# Side-chain requirements of a minibinder for a Bacteroidales glycosyltransferase

The target is a glycosyltransferase from Bacteroidales, possibly a single domain of the enzyme. Its site is a largely helical surface that mixes hydrophobic side chains with lysines and arginines.

Target sequence: MNVLIITRNFYPYNNIGSFRINSFAKYFRKAGNSVTVVAEGERDEAITWNGCDIHYIKDPIMTPKYLHNLEQKNKKWTLRRVIRALESRIFLGGPCIWRAKTCKKVEELFQKNNFDVVLSSYGPLTPHALVMKVLKKRYKFFWIADMRDEMSKLPYYSKIHTKRLAFYERNILEKADLVLSVSKPLIDDFKTMCSHDRFLEVRNGYDYEECYEVNFQPQFTMGYIGRFYWMATPDNFLRPFRN

Starting binder, 65 residues: MDFFIEIFEVLKEYLGEEQAENFIKKLAEVEALMDKSDGDDERYDDLEDLVDYGLYQLYSNVEKR

Predicted starting complex, target first:
């Protein structure tokens, strides 16, 4: 199968969110799938990593850390500051320019290849929104949504942004073919927000190779969760994996 | 409202006066909808997408120059 992963955090960033998605890419490759990753990076560039094709997309609106204090003290508006203020004030607090650039790259990739599976992940809901609002309207694939947090319940957002996030979360959970999450309690909460029960727990690990191998469900790593297998005859085909 | 006044001079510099005024009108429409609706109004999606696309076009055109 041809797998596309859309995420903000990925190799080489050194954080738990990146390590999780690195492991997903490796598991899909070990299962014999073609893997393409579109992720945020410091430059617009492409590399090969562990047999995966990675396309990095720079977010040009992010202020480099070494300039952050200077921009805060400078009261003059620049185009970058205008765009960032609009992203924070009106949208999901996510990087709308990065999303638009990523959409262009992903559409170019779809013109060259079909993808059987699209996995979207964190940052905040931006990759999920791209899949739901754009890709699902134009292409056919099995959509895996990696939902690691209830973004609408985090204390970082305004009241209206919290309501928009909750609306996006409900729609993402309902429309995804499979939802991944990090714990059973979080899955139980998500199940109250949609009409289906297609959820899989995949925990974050302390030792990435060992923990992901232990916590990763066999049906996920074998690529059997492809659209045909899940949609053809779910009860009869799932009997060997249900217990 | 003061926010839109503050950014207008920047938008005017990059877009010209007419296009900056039109963009501010669209932003004001989005804010008015945000004030009056819950986050589940379908019109909010369309207006967000329009402003998103406008910001990308603004950024892309300036980057080319």
């Amino acid at each position: 199968m041809n797998v596309l992963i859309i995420t903000r955090n990925f190799y080489p960033y050194n954080n738990i969110g990146s390590f999780r998605i690195n492991s997903f890419a490796k598991y899909f490759r070990k299962a014999g799938n073609s893997v393409t990753v579109v992720a945020e990076g410091e430059r617009d560039e492409a590399i090969t990593w562990n047999g995966c094709d990675i396309h990095y997309i720079k977010d040009p609106i992010m202020t480099p850390k070494y300039l952050h204090n200077l921009e805060q003290k400078n009261k003059k508006w620049t185009l970058r500051r205008v765009i960032r203020a609009l992203e924070s004030r009106i949208f999901l607090g996510g990087p709308c320019i990065w999303r638009a650039k990523t959409c262009k790259k992903v559409e170019e990739l779809f013109q060259k290849n079909n993808f059987d599976v699209v996995l979207s992940s964190y940052g905040p809901l931006t990759p999920h929104a791209l899949v739901m609002k754009v890709l699902k309207k134009r292409y056919k694939f099995f959509w895996i949504a990696d939902m690691r947090d209830e973004m609408s319940k985090l204390p970082y957002y305004s009241k209206i942004h919290t309501k928009r996030l909750a609306f996006y979360e409900r729609n993402i959970l309902e429309k995804a073919d499979l939802v991944l999450s990090v714990s059973k309690p979080l899955i139980d909460d998500f199940k109250t927000m949609c009409s289906h029960d297609r959820f899989l727990e995949v925990r974050n690990g302390y030792d990435y190779e060992e923990c992901y191998e232990v916590n990763f469900q066999p049906q996920f790593t074998m690529g059997y969760i492809g659209r045909f297998y899940w949609m053809a005859t779910p009860d009869n085909f799932l009997r060997p994996f249900r217990n | 409202m003061d926010f839109f006044i503050e950014i207008f001079e920047v938008l005017k510099e990059y877009l010209g006066e007419e296009q900056a005024e039109n963009f501010i009108k669209k932003l004001a429409e989005v804010e008015a909808l945000m004030d009056k609706s819950d986050g589940d109004d379908e019109r909010y999606d369309d207006l967000e997408d329009l402003v998103d696309y406008g910001l990308y076009q603004l950024y892309s055109n300036v980057e080319k120059r």

All structures and binding effects described here are computed rather than measured. The binder has three helices. Initially, helix 1 lies against target Trp77 to Arg89, helix 2 meets Leu86, Arg89 and Ile90, and helix 3 runs from Arg164 and Lys133 past Arg99 to Leu79. Mutations are always in the binder, and each mutant is compared with the parent sequence, the best design at that point.

## 1. F3Y, L27A and D49N

Binder Phe3 rests on target Trp77, Ala85, Leu86 and Arg89, Leu27 also touches Leu86, and Asp49 pairs with Lys133. The mutant scores below the parent sequence. It cannot be placed reliably on the target, so its contacts are unknown. An added hydroxyl, a shortened hydrophobic side chain or a lost charge could each contribute.

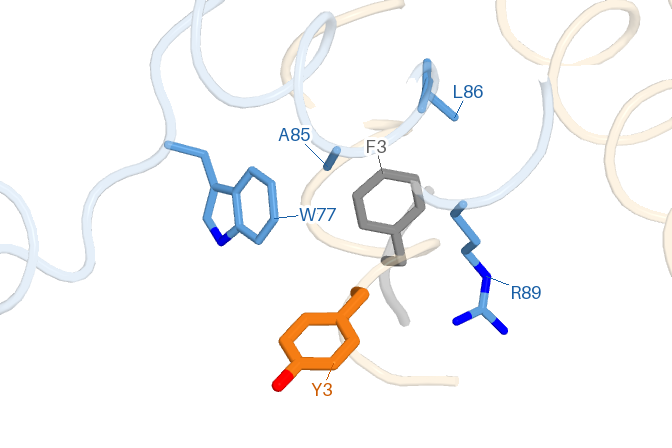
F3Y beside target Trp77, Ala85, Leu86 and Arg89, with the old side chain gray, the new one orange and target residues blue. Here and below, any dashes link polar atoms that lie close in one sampled model; the description keeps to bonds found in a majority of the models.

## 2. D38G and G39L

In the loop before helix 3, Asp38 forms a salt bridge with target Lys163, and the Gly39 backbone hydrogen-bonds to Arg164. Changing both is predicted to be harmless. Neither replacement keeps a stable contact, although the backbone of binder Asp35 now bonds to Lys163. The original loop interactions appear dispensable, and the parent sequence stays.

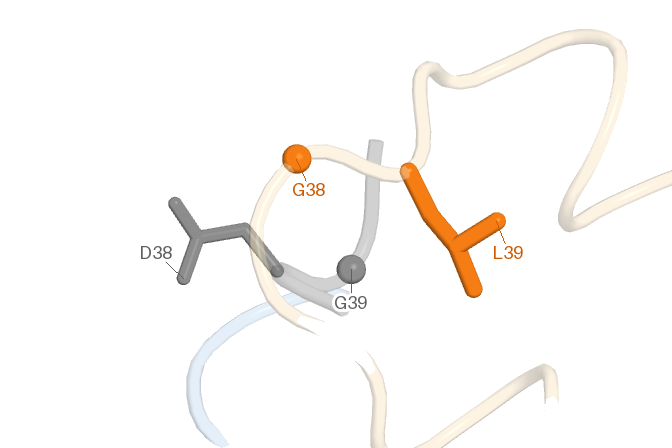
D38G and G39L, with the old binder overlaid on the new pose and no target residue near enough to draw.

## 3. G39P and Y44L

Besides the Gly39 bond to target Arg164, this mutant affects Tyr44, which lies against Arg164 and hydrogen-bonds to the Ile90 backbone. Predicted affinity is essentially unchanged, so neither mutation is kept. Binder Pro39 leans on Lys163, and Leu44 retains the Arg164 contact. Packing may compensate for the two lost hydrogen bonds.

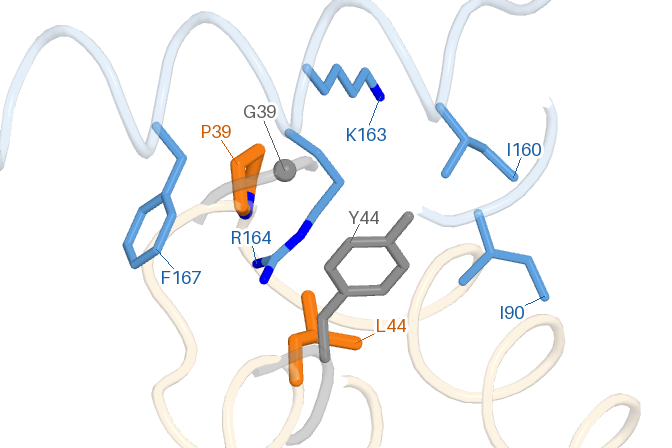
G39P and Y44L near target Ile90, Lys163, Arg164 and Phe167.

## 4. I7R and D45N

Ile7 in helix 1 touches target Trp77, Val82 and Leu86, while Asp45 in helix 3 pairs with Arg164. The mutant scores level with the parent sequence, which is retained. Binder Arg7 touches only Val82, and Asn45 grazes Lys133 and Phe167. The binder shifts and its Asp35 takes over the Arg164 salt bridge, a rearrangement that may offset the losses.

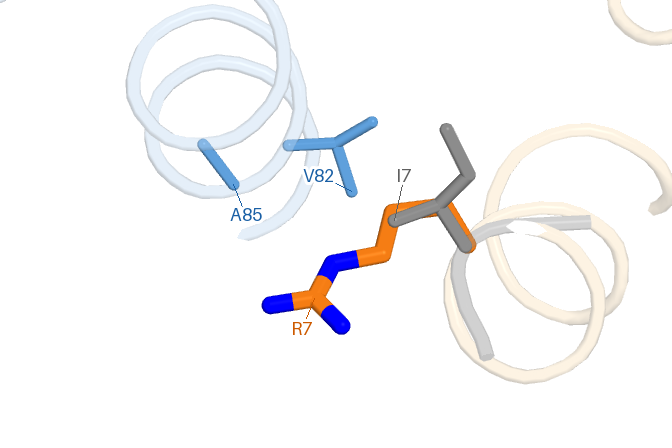
I7R near target Val82 and Ala85, with the old binder overlaid on the new pose.

## 5. S37Y

Loop residue Ser37 only brushes target Ile160. Tyrosine here is predicted to be harmless and is not adopted. The ring finds no lasting partner, while other contacts are reshuffled. Extra bulk seems to offer little at this edge of the interface.

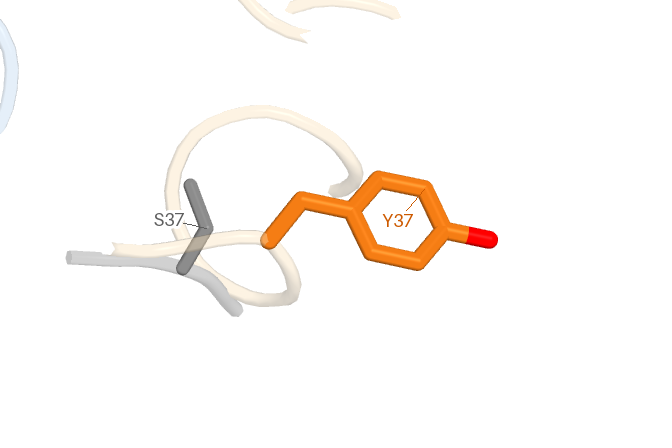
S37Y, with no target residue within drawing range.

## 6. D49L, L55N and L58Y

All three positions lie in helix 3: Asp49 pairs with target Lys133, Leu55 sits against Leu86 and Cys96, and Leu58 meets Leu79. Predicted affinity is much lower, and the mutations are discarded. No dependable binding arrangement emerges. Removing an acid near lysine while adding polar groups to a hydrophobic face plausibly weakens both kinds of interaction.

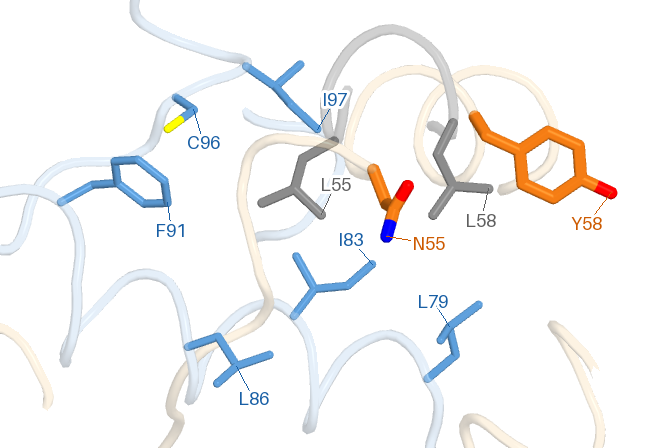
L55N and L58Y among target Leu79, Ile83, Leu86, Phe91, Cys96 and Ile97.

## 7. F23H and L58Y

Phe23 in helix 2 contacts target Leu86, and Leu58 contacts Leu79. This pair is predicted to be very harmful. Again the binder's placement is uncertain. L58Y is shared with the previous mutant, suggesting that tyrosine fits poorly beside Leu79, but it is never tested alone, and a polar histidine at 23 could also disturb the helical bundle.

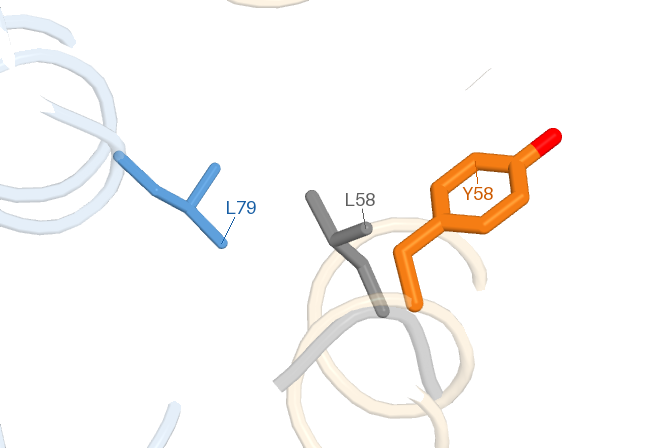
L58Y next to target Leu79.

## 8. F3L, I7A and D52I

Binder Phe3 and Ile7 share the patch around target Trp77 and Leu86, and Asp52 forms a salt bridge with Arg99. The mutant scores above the parent sequence and replaces it.

Binder Leu3 keeps all the phenylalanine's partners, whereas Ala7 only skims Val82. Ile52 packs against target Phe91, Cys96 and Arg99, and binder Asp49 takes up the Arg99 salt bridge. Binder Phe4 also reaches Ile90. Gaining hydrophobic contact while preserving the charge pairing is a plausible explanation, though no single mutation can be credited.

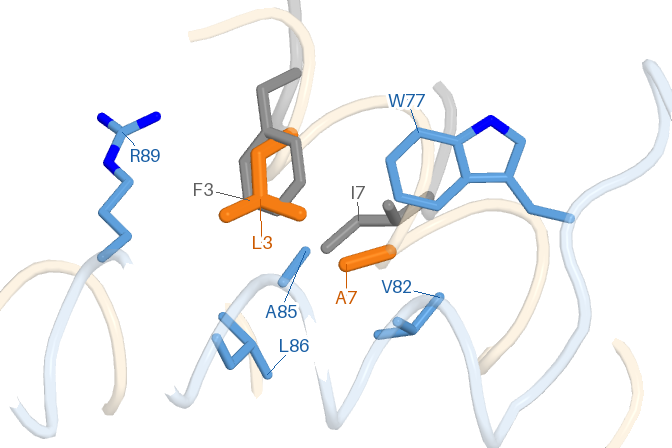
F3L and I7A facing target Trp77, Val82, Ala85, Leu86 and Arg89.

## 9. L3F and Y56W

Binder Leu3 lies on target Trp77, Ala85, Leu86 and Arg89, and Tyr56 on Ile97, Ala100 and Lys101. With phenylalanine restored and tryptophan introduced, predicted affinity is lower, so neither is kept. Both larger residues have the same partners as before, but binder Phe4 loses Ile90 and Tyr53 loses Ala100. The added bulk may hold neighbouring residues away from the target.

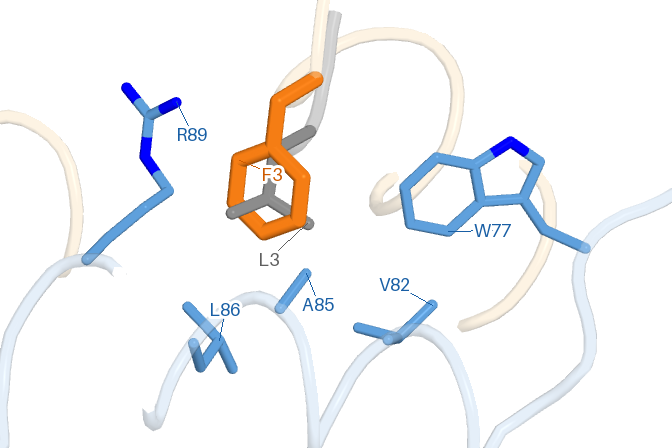
L3F against target Trp77, Val82, Ala85, Leu86 and Arg89.

## 10. L55V

Leu55, midway along helix 3, now touches target Leu86 and Phe91. Shortening it to valine is predicted to be harmful, and leucine stays. Valine contacts target Ile83 and Ile97 instead. Since it is still hydrophobic, this single mutation suggests that leucine's reach and shape matter, although valine's weaker preference for helices may contribute.

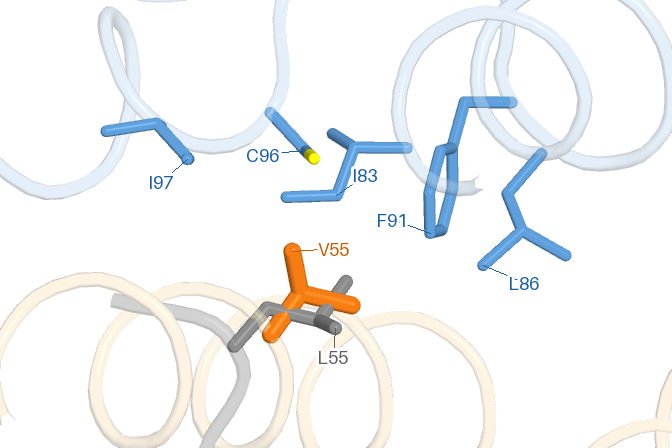
L55V surrounded by target Ile83, Leu86, Phe91, Cys96 and Ile97.

## 11. M34V and V51I

Met34 in helix 2 meets target Ile90 and Arg164, and Val51 in helix 3 meets Phe91. The mutant scores about the same as the parent sequence and is set aside. Binder Val34 engages Ile160, Lys163 and Arg164, while Ile51 has no persistent contact. Gains near the binder's loop appear to balance losses elsewhere.

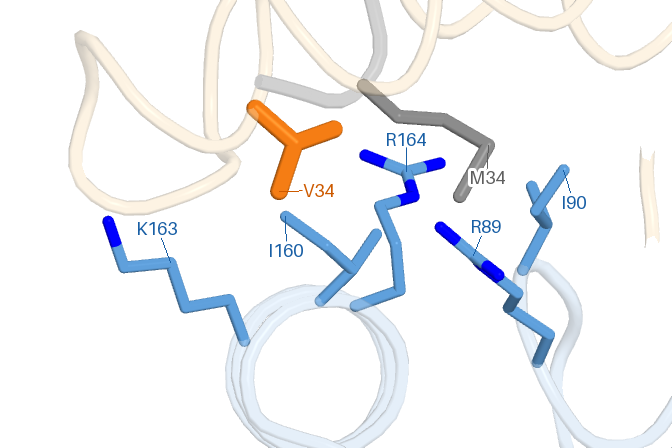
M34V near target Ile90, Ile160, Lys163 and Arg164.

## 12. L11F and D41Y

Leu11 in helix 1 hardly reaches target Leu79, and Asp41, at the start of helix 3, has no regular partner. Predicted affinity is higher, and both mutations enter the parent sequence. Binder Phe11 covers Leu79 and Val82, while Tyr41 lies against Arg164 and Phe167. The rings probably bury unused surface at opposite ends of the site, though their separate contributions are unknown.

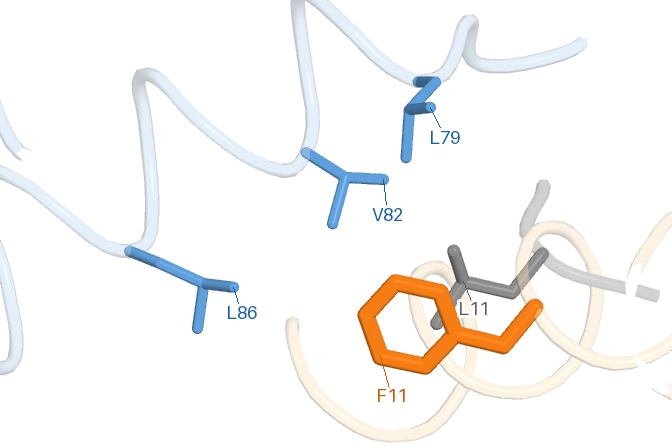
L11F beside target Leu79, Val82 and Leu86.

## 13. A7Q and E48S

Binder Ala7 touches target Val82. Glu48 rests on Phe91, forms salt bridges with Arg99 and Lys133, and hydrogen-bonds to Tyr168. The mutant scores far below the parent sequence and is dropped.

Binder Gln7 still meets Val82, but Ser48 touches only Ile90, being too short and uncharged to sustain the glutamate's network. That loss is the likeliest cause. Glutamine may also crowd helix 1, since binder Leu3 loses Trp77 and Leu86.

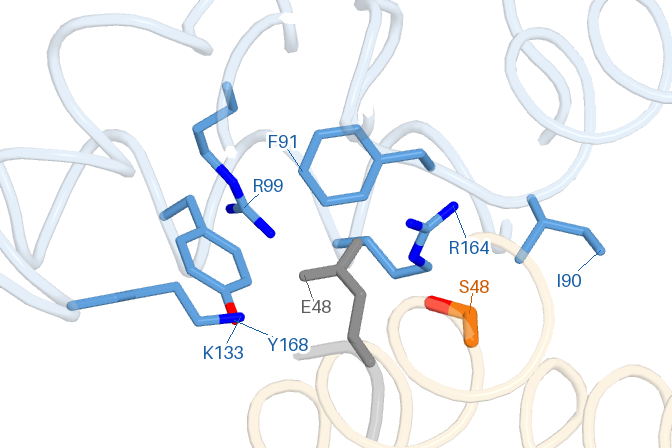
E48S among target Ile90, Phe91, Arg99, Lys133 and Tyr168.

## 14. D45S

Binder Asp45 now lies against target Lys133, forming a salt bridge with it and a hydrogen bond with Tyr168. Serine is predicted to be helpful and is carried forward. It still packs against Lys133 and hydrogen-bonds to it, including through a backbone interaction, while binder Tyr41 gains Met132 and Asn171. The smaller residue may let this end of the helix settle closer, with neighbouring acids supplying the charge.

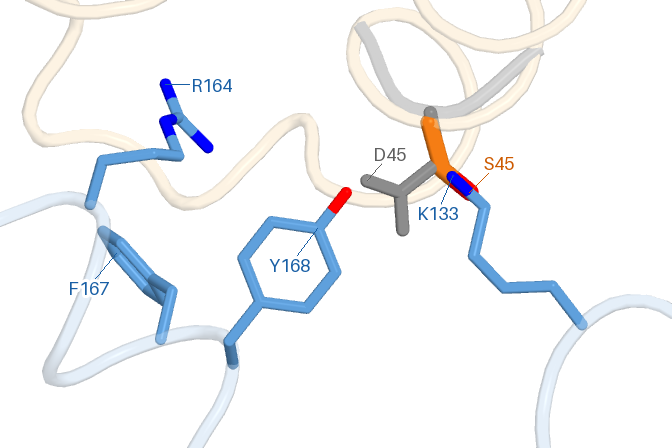
D45S near target Lys133, Arg164, Phe167 and Tyr168.

## 15. E6Y and M34V

Glu6 in helix 1 lies along target Trp77, and Met34 touches Ile90. Predicted affinity is lower than for the parent sequence, which stands. Binder Tyr6 leaves Trp77 and only grazes Val82, while Val34 moves to Arg164. M34V was tolerated alongside V51I, which points tentatively to E6Y, although the parent sequence has since changed.

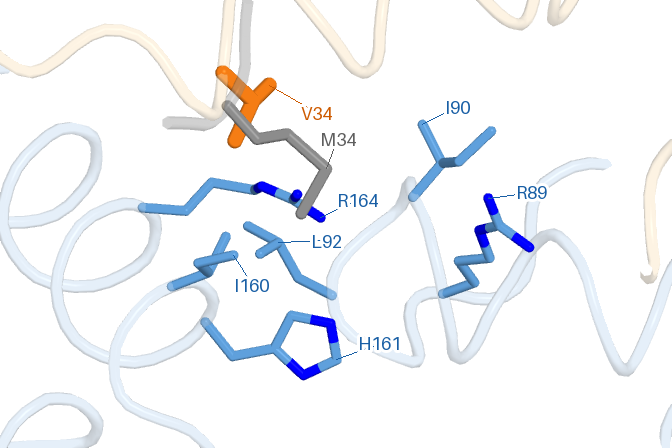
M34V near target Arg89, Ile90, Ile160 and Arg164.

## 16. V62S

Binder Val62, near the end of helix 3, contacts target Leu79. The change is predicted to be harmless, but valine is retained. Serine makes only faint contact, while binder Tyr14 now reaches Leu79. Other residues probably cover this leucine well enough.

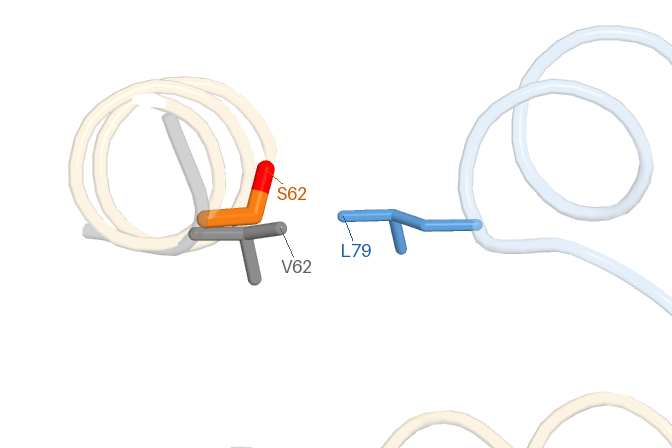
V62S next to target Leu79.

## 17. F4P and E6Y

Binder Phe4 rests on target Ile90, and Glu6 on Trp77. Together the mutations are predicted to be harmful and are not kept. Binder Pro4 just brushes Arg89, while Tyr6 keeps Trp77 this time. Proline removes an aromatic contact and may distort helix 1. Both E6Y mutants score below the parent sequence, however, so tyrosine may share responsibility.

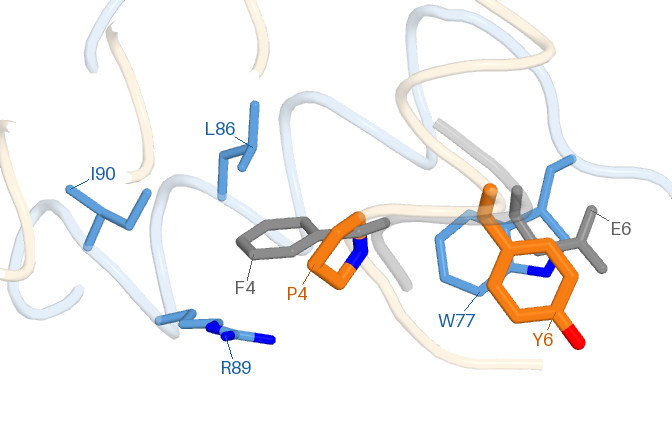
F4P and E6Y near target Trp77, Leu86, Arg89 and Ile90.

## 18. K36S

Binder loop residue Lys36 has no sustained contact with the target. Predicted affinity is about the same with serine, and the parent sequence is unchanged. Serine also finds no partner, as expected for a position outside the interface.

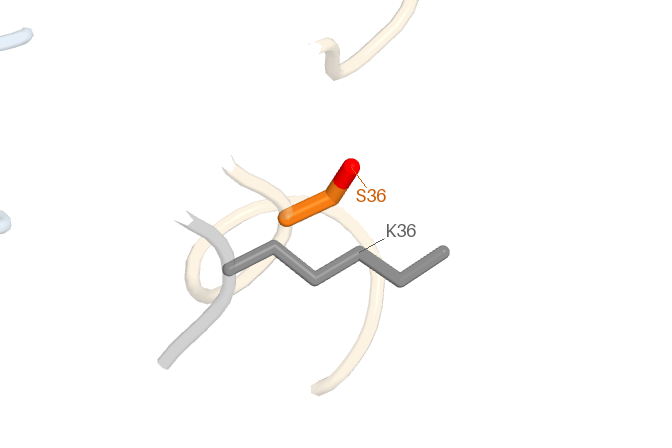
K36S, with no target residue close enough to show.

## The resulting design

The best design is mutant 14, carrying F3L, I7A, L11F, D41Y, D45S and D52I. It scores far above the starting binder, and its interface is modelled with confidence.

Final sequence: MDLFIEAFEVFKEYLGEEQAENFIKKLAEVEALMDKSDGDYERYSDLEDLVIYGLYQLYSNVEKR

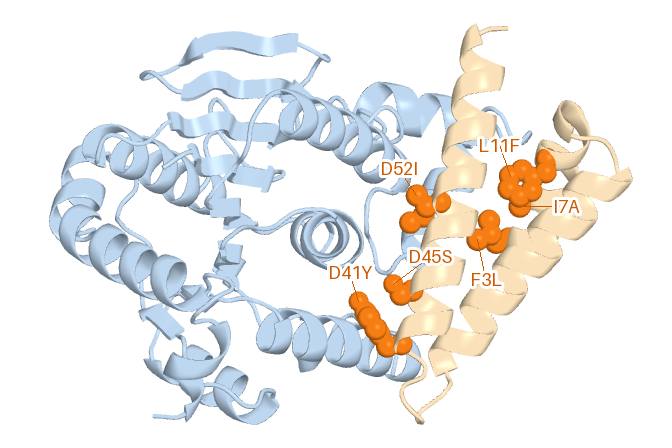
The final complex, with the target pale blue, the binder pale orange and the changed side chains as orange spheres.

## What the predictions favor

The predictions favor a fitted hydrophobic face over target Trp77, Leu79, Val82, Leu86, Ile90 and Phe91. In helix 1, the best combination is leucine at binder position 3, alanine at 7 and phenylalanine at 4 and 11. Helix 3 continues this face with isoleucine at 52, leucine at 55 and 58, and tyrosine at 56. Of these, only Leu55 is supported by a single mutation.

The basic part of the site favors well-placed acids: binder Glu48 and Asp49 pair with target Lys133, and Asp49 also with Arg99. Not every salt bridge is worth keeping, since serine scores above aspartate at binder position 45. Nearby, binder Tyr41 extends the interface to target Met132, Tyr168 and Asn171.

Valine at binder position 55 is best avoided. On the weaker evidence of combined mutations, so are removing the acids at 48 and 49, making 23 or 55 polar, enlarging 3 and 56 together, and placing proline at 4 or tyrosine at 6 or 58. The changes tested at loop positions 36 to 39 and at 62 make little difference to predicted affinity.